Side-chain swaps in a minibinder against a cyanobacterial hydrogenase maturation protease

The binder covers a surface of the Cyanophyceae hydrogenase maturation protease formed by two helical segments and neighbouring loops. One segment presents a proline and two glutamates, the other a lysine among hydrophobic side chains, and one loop is rich in phenylalanine and histidine.

Target sequence: MKQTLIIGYGNTLRSDDGAGQTVAKAFFDQENIMAIATHQLTPELVEDLIQVERVYFVDAAPIDTVTIQLIQLRDDEHNFGHFIDPQSLLNLAKKIYHYAPDAYFVLIPAQNFELGESYSEITQNAIQTAIQLLQEQVTPCMKSQL

Starting minibinder, 71 residues: MSERTAKRILVVFFREFKKDLEIESPDDEEVREEGEAFLRYLYEFFKEYFRERYGEEGKEAVEEAMEEVFG

All structures here are predicted, and each binding outcome is computed from the modelled interface rather than measured.

In the starting model, binder helix 1 lays I9, L10, V12 and F13 across a patch that includes target P43, I84, L92 and I96. Farther along, binder E16 pairs with target K95, and binder D20, L21 and E24 gather around target F80. Helix 2 brings Y49, F50, R53 and Y54 to target E44. Each step alters the working design, meaning the best variant so far, and is compared with it.

Step 1 makes the swap E16→Q in helix 1, and predicted binding is reduced. Glutamine is similar in size to glutamate but lacks the charge needed for the salt bridge with target K95. That loss is a plausible cause, although the variant cannot be placed reliably on the target.

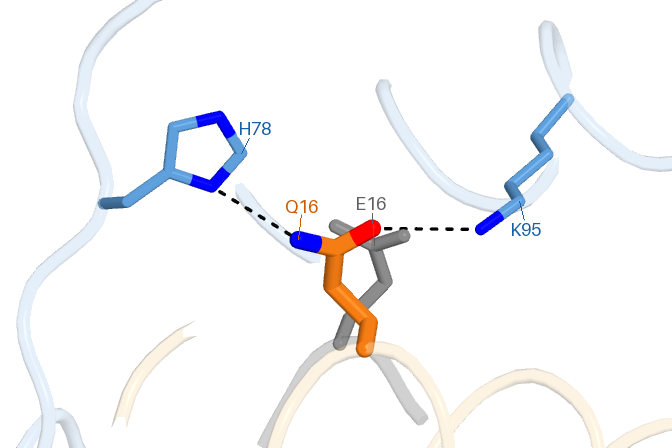
E16→Q beside target H78 and K95, with the old side chain in gray, the new one in orange and target residues in blue. The close-ups each come from a single predicted structure, whose polar contacts are dashed; a bond that most other predictions lack is treated as absent in the text.

Step 2 combines E16→D with G35→L, a change predicted to lower affinity. Aspartate keeps the charge but may be too short to reach target K95, while leucine adds bulk where helix 2 only grazes target F80. The modelled pose is uncertain, and neither swap can be blamed alone.

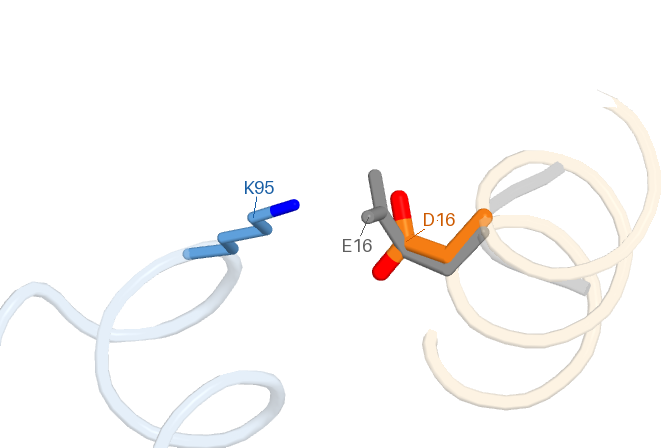
E16→D near target K95, with the variant laid onto the earlier design's pose.

In step 3, the helix 2 variant L42→H is modelled to bind about as favorably as the working design. The leucine has no consistent target contact, and histidine only brushes target H82 and I84, while binder L21 loses its packing against target F80. The swap is not kept.

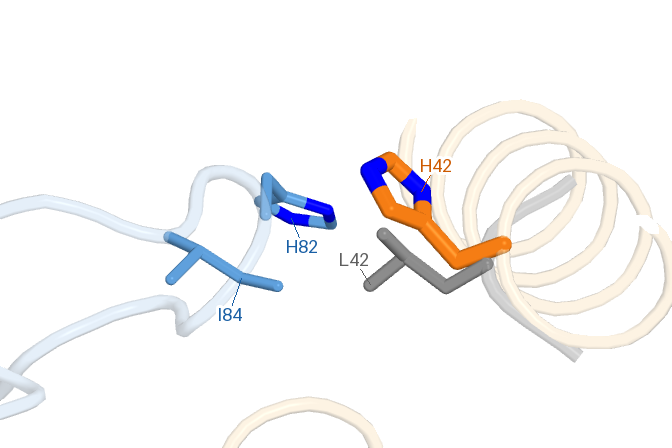
L42→H with target H82 and I84.

After L21→M in step 4, predicted binding is essentially unchanged. The leucine in helix 1 rests against target F80, and the more flexible methionine might offer similar hydrophobic contact, but its placement is too uncertain to tell. Leucine stays.

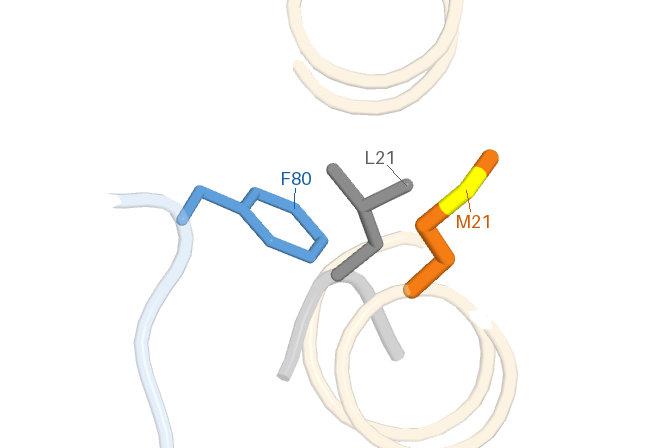
L21→M with target F80.

Step 5, L10→W in helix 1, is computed to be roughly neutral for affinity. The leucine lies against target P43, and the model does not settle where the much larger tryptophan goes. The starting sequence remains the working design.

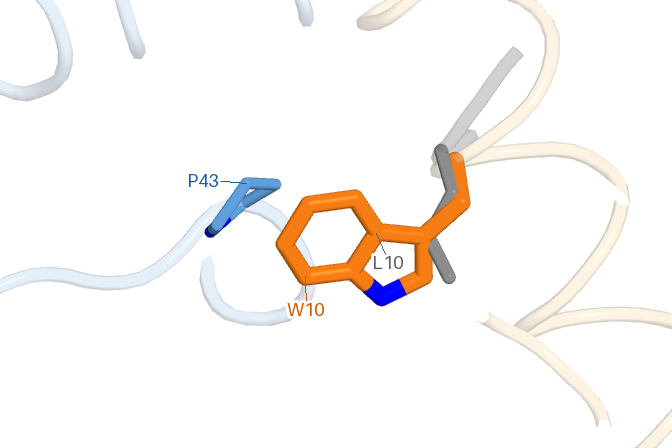
L10→W with target P43.

In step 6, the variant carrying D20→A and F38→Y is modelled to bind more favorably than the working design. In helix 1, alanine keeps the aspartate's contact with target F80 and adds target F83. In helix 2, the ring at position 38 moves from target H82 and F83 to F80, and binder F13 and F17 also gain contact with target F83. Removing a charge beside this aromatic loop may help it settle against the binder, but the effects of the two swaps cannot be separated. Both are carried forward.

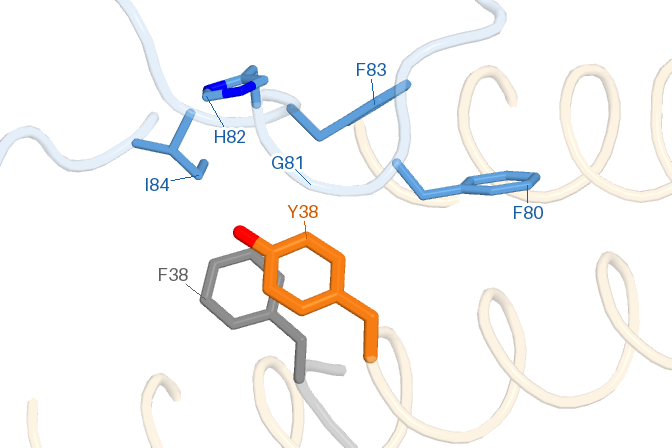
F38→Y with the target loop from F80 to I84.

Predicted binding improves after step 7, F50→Y in helix 2. The phenylalanine packs against target E44, whereas tyrosine only lightly touches target P43 and E44. A hydroxyl could suit the neighbourhood of a carboxylate, but this model shows no hydrogen bond from it, so the contacts leave the gain unexplained. Y50 joins the working design.

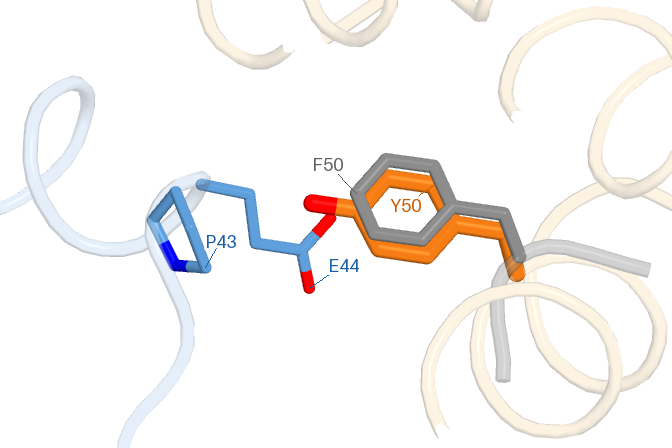
F50→Y with target P43 and E44.

Step 8, R8→K in helix 1, is expected to leave affinity about the same. Arginine donates a hydrogen bond to target Y97, and the shorter lysine finds no lasting partner on the target. The bond therefore seems to contribute little, and the working design keeps R8.

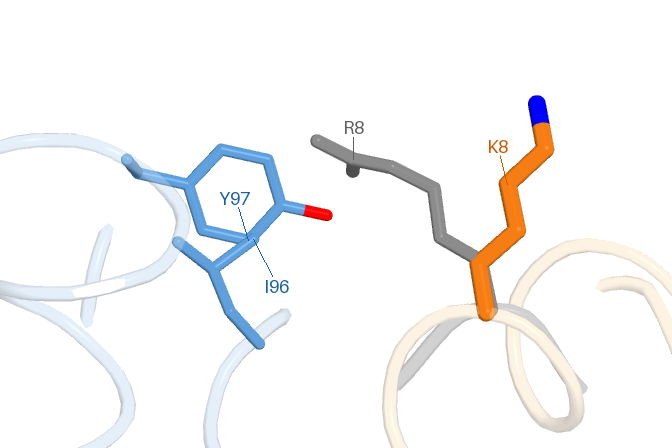
R8→K with target I96 and Y97.

In step 9, the helix 1 variant A6→L is modelled to bind far more favorably than the working design. Alanine makes no regular target contact, and leucine itself only skims target E44, but its surroundings change. Binder Y50 now hydrogen bonds to both the backbone and the side chain of target E44, binder Y54 gives up its bond to that residue, and binder I9 reaches target V46. The larger side chain may act indirectly, filling space and adjusting how the two helices sit. L6 is carried forward.

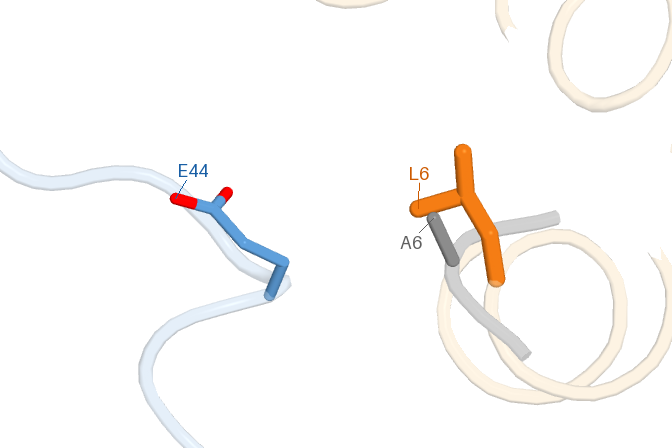
A6→L with target E44.

Step 10 pairs L10→F with Y54→H, and predicted binding falls. Phenylalanine meets target P43 as leucine does, while histidine loses the tyrosine's slight contact with target E44. Binder E24 gains a hydrogen bond to the backbone of target N79, but the salt bridge from binder R53 to target E44 disappears. That loss may outweigh the gain, and the pair is dropped.

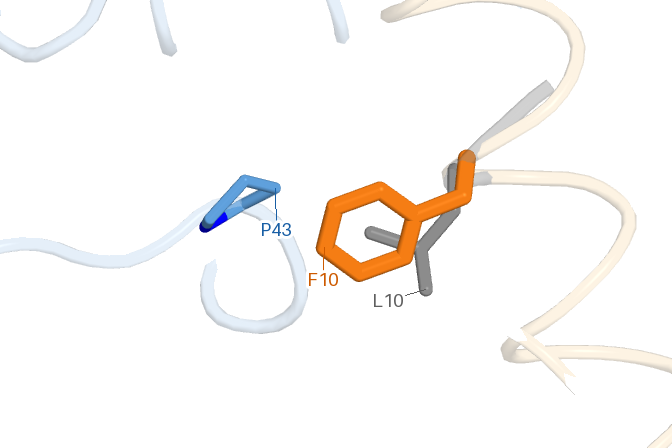
L10→F with target P43.

Step 11, E24→L with Y50→L, is predicted to reduce affinity sharply. Leucine at position 24 keeps the contact with target F80 and adds target H78. Leucine at position 50 still lies against target E44 but can form neither of the tyrosine's hydrogen bonds. Their loss is a likely cause, although the swap at position 24 may share the blame.

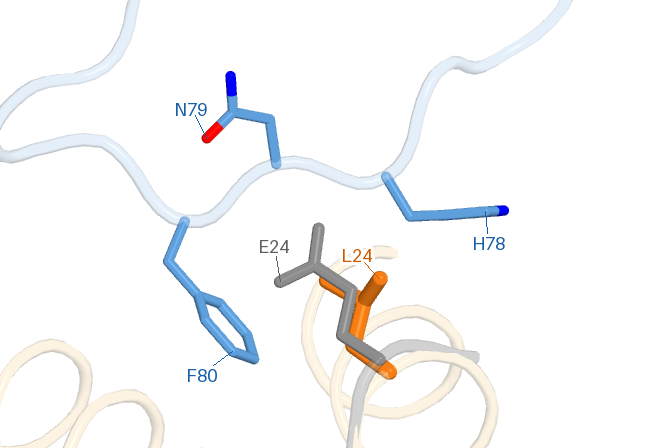
E24→L with target H78, N79 and F80.

In step 12, the helix 1 variant F17→L is computed to bind about as well as the working design. Both side chains pack against target F80, suggesting that this contact does not require an aromatic ring. F17 is retained.

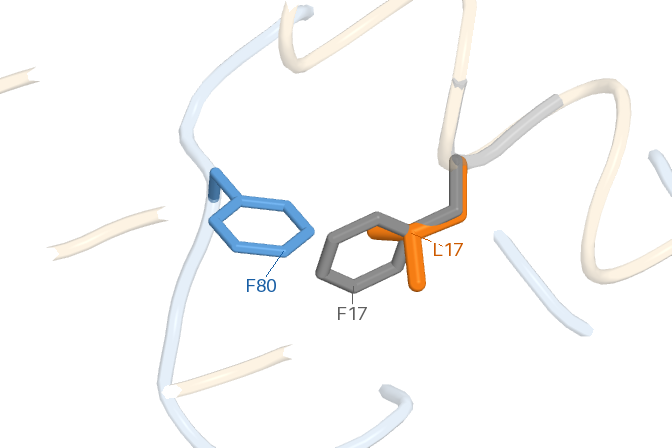
F17→L with target F80.

Predicted binding is weaker after step 13, Y50→H. Histidine stays against target E44 but makes neither the backbone nor the side-chain hydrogen bond. Since this swap is made alone, it suggests that a polar ring is not enough and that the reach of the tyrosine hydroxyl matters.

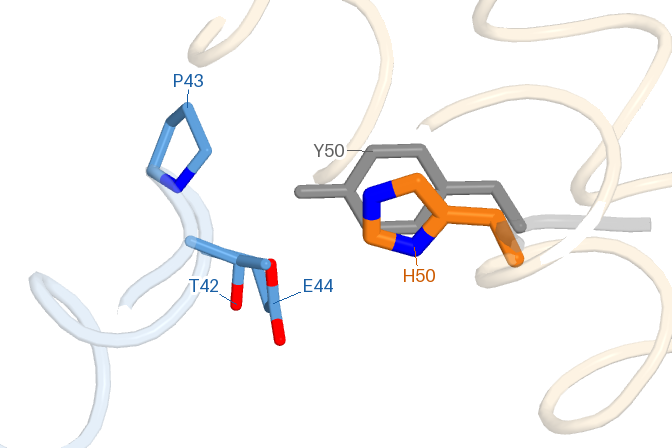
Y50→H with target T42, P43 and E44.

Step 14 makes two helix 1 swaps, I9→M and F17→V, at a large cost in predicted affinity. Methionine keeps the isoleucine's contacts with target V46, E47 and I96 but loses P43, and the short valine no longer holds target F80. Binder Y50 also loses its bond to the backbone of target E44. New packing of binder Y41 against target F83 and a hydrogen bond from binder Y49 to target T42 apparently do not compensate. Either swap, or both, could be responsible.

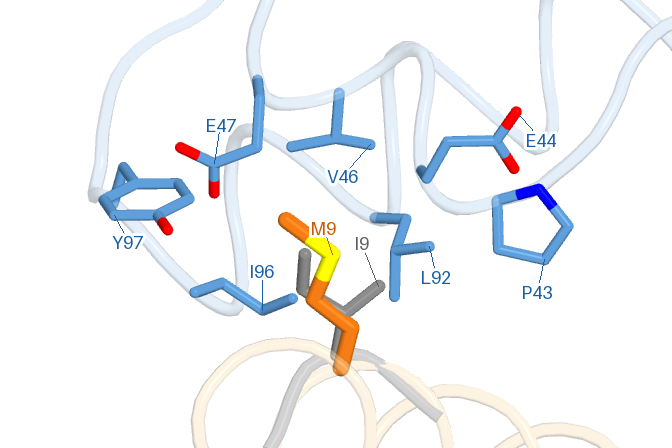
I9→M among target P43, E44, V46, E47, L92, I96 and Y97.

In step 15, the variant with L6→H and A20→F is modelled to bind far less favorably than the working design. Histidine, like leucine, only grazes target E44, while phenylalanine extends beyond target F80 to H78, N79 and F83. Binder E24 loses target F80, and binder R53 loses its salt bridge with target E44 as binder Y54 regains a hydrogen bond there. The large ring may crowd the loop, or the polar histidine may undo the arrangement that leucine supports. Neither swap is kept.

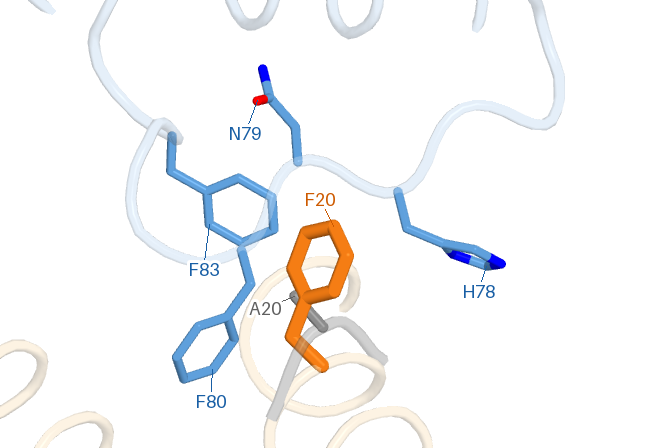
A20→F with target H78, N79, F80 and F83.

After the helix 2 swaps Y38→I and F46→L in step 16, predicted binding is about the same. Isoleucine loses the tyrosine's faint contacts with target G81, F83 and I84. Leucine trades the phenylalanine's packing against target P43 and I84 for glancing contact with T42 and P43. The contacts do not explain why this costs so little, and the working design is unchanged.

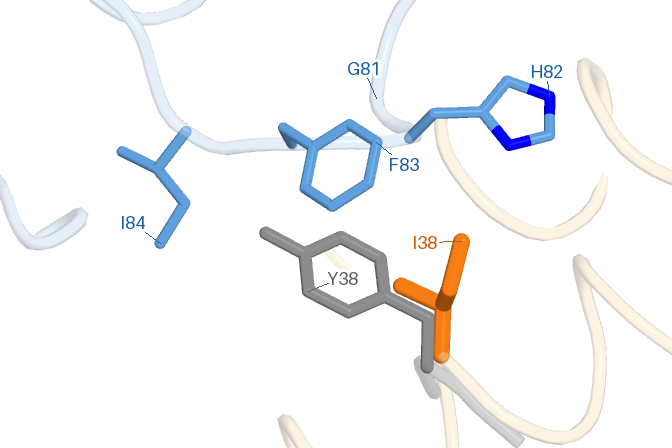
Y38→I with target G81, H82, F83 and I84.

The best design overall is the one from step 9, which carries A6→L, D20→A, F38→Y and F50→Y. It is predicted to bind far better than the start, and its interface is modelled with confidence.

Final sequence: MSERTLKRILVVFFREFKKALEIESPDDEEVREEGEAYLRYLYEFFKEYYRERYGEEGKEAVEEAMEEVFG

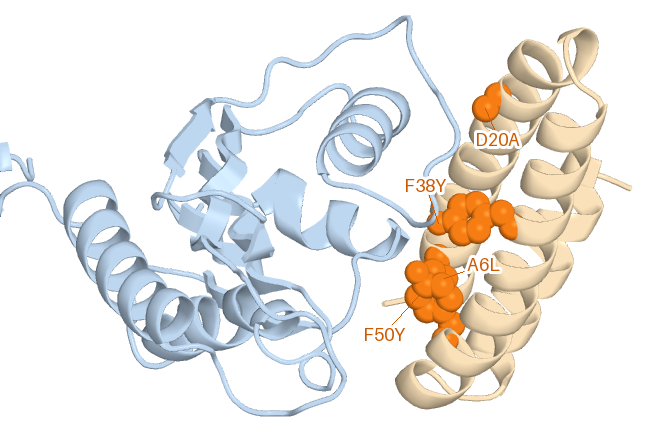
The whole final complex, with the target in pale blue, the binder in pale orange and the side chains that differ from the start as orange spheres.

Around target E44, the predictions favor a binder with tyrosine at position 50, bonding to both backbone and side chain, leucine at position 6, and a salt bridge from R53. Binder I9, L10, V12 and F13 supply hydrophobic cover for target P43, V46, I84, L92 and I96, and glutamate is preferred to glutamine at position 16, opposite target K95. Beside target F80, the favored design has a small, uncharged residue at position 20, introduced together with Y38, and phenylalanine or leucine serves at position 17. Binder positions 8, 38, 42 and 46 appear more tolerant.

The predictions argue against removing the charge at position 16 or the tyrosine hydroxyl at position 50. On the less direct evidence of paired swaps, they also disfavor a polar residue at position 6, methionine at 9, a side chain as short as valine at 17, a bulky ring at 20, and changes that cost R53 its salt bridge, even when new contacts form elsewhere.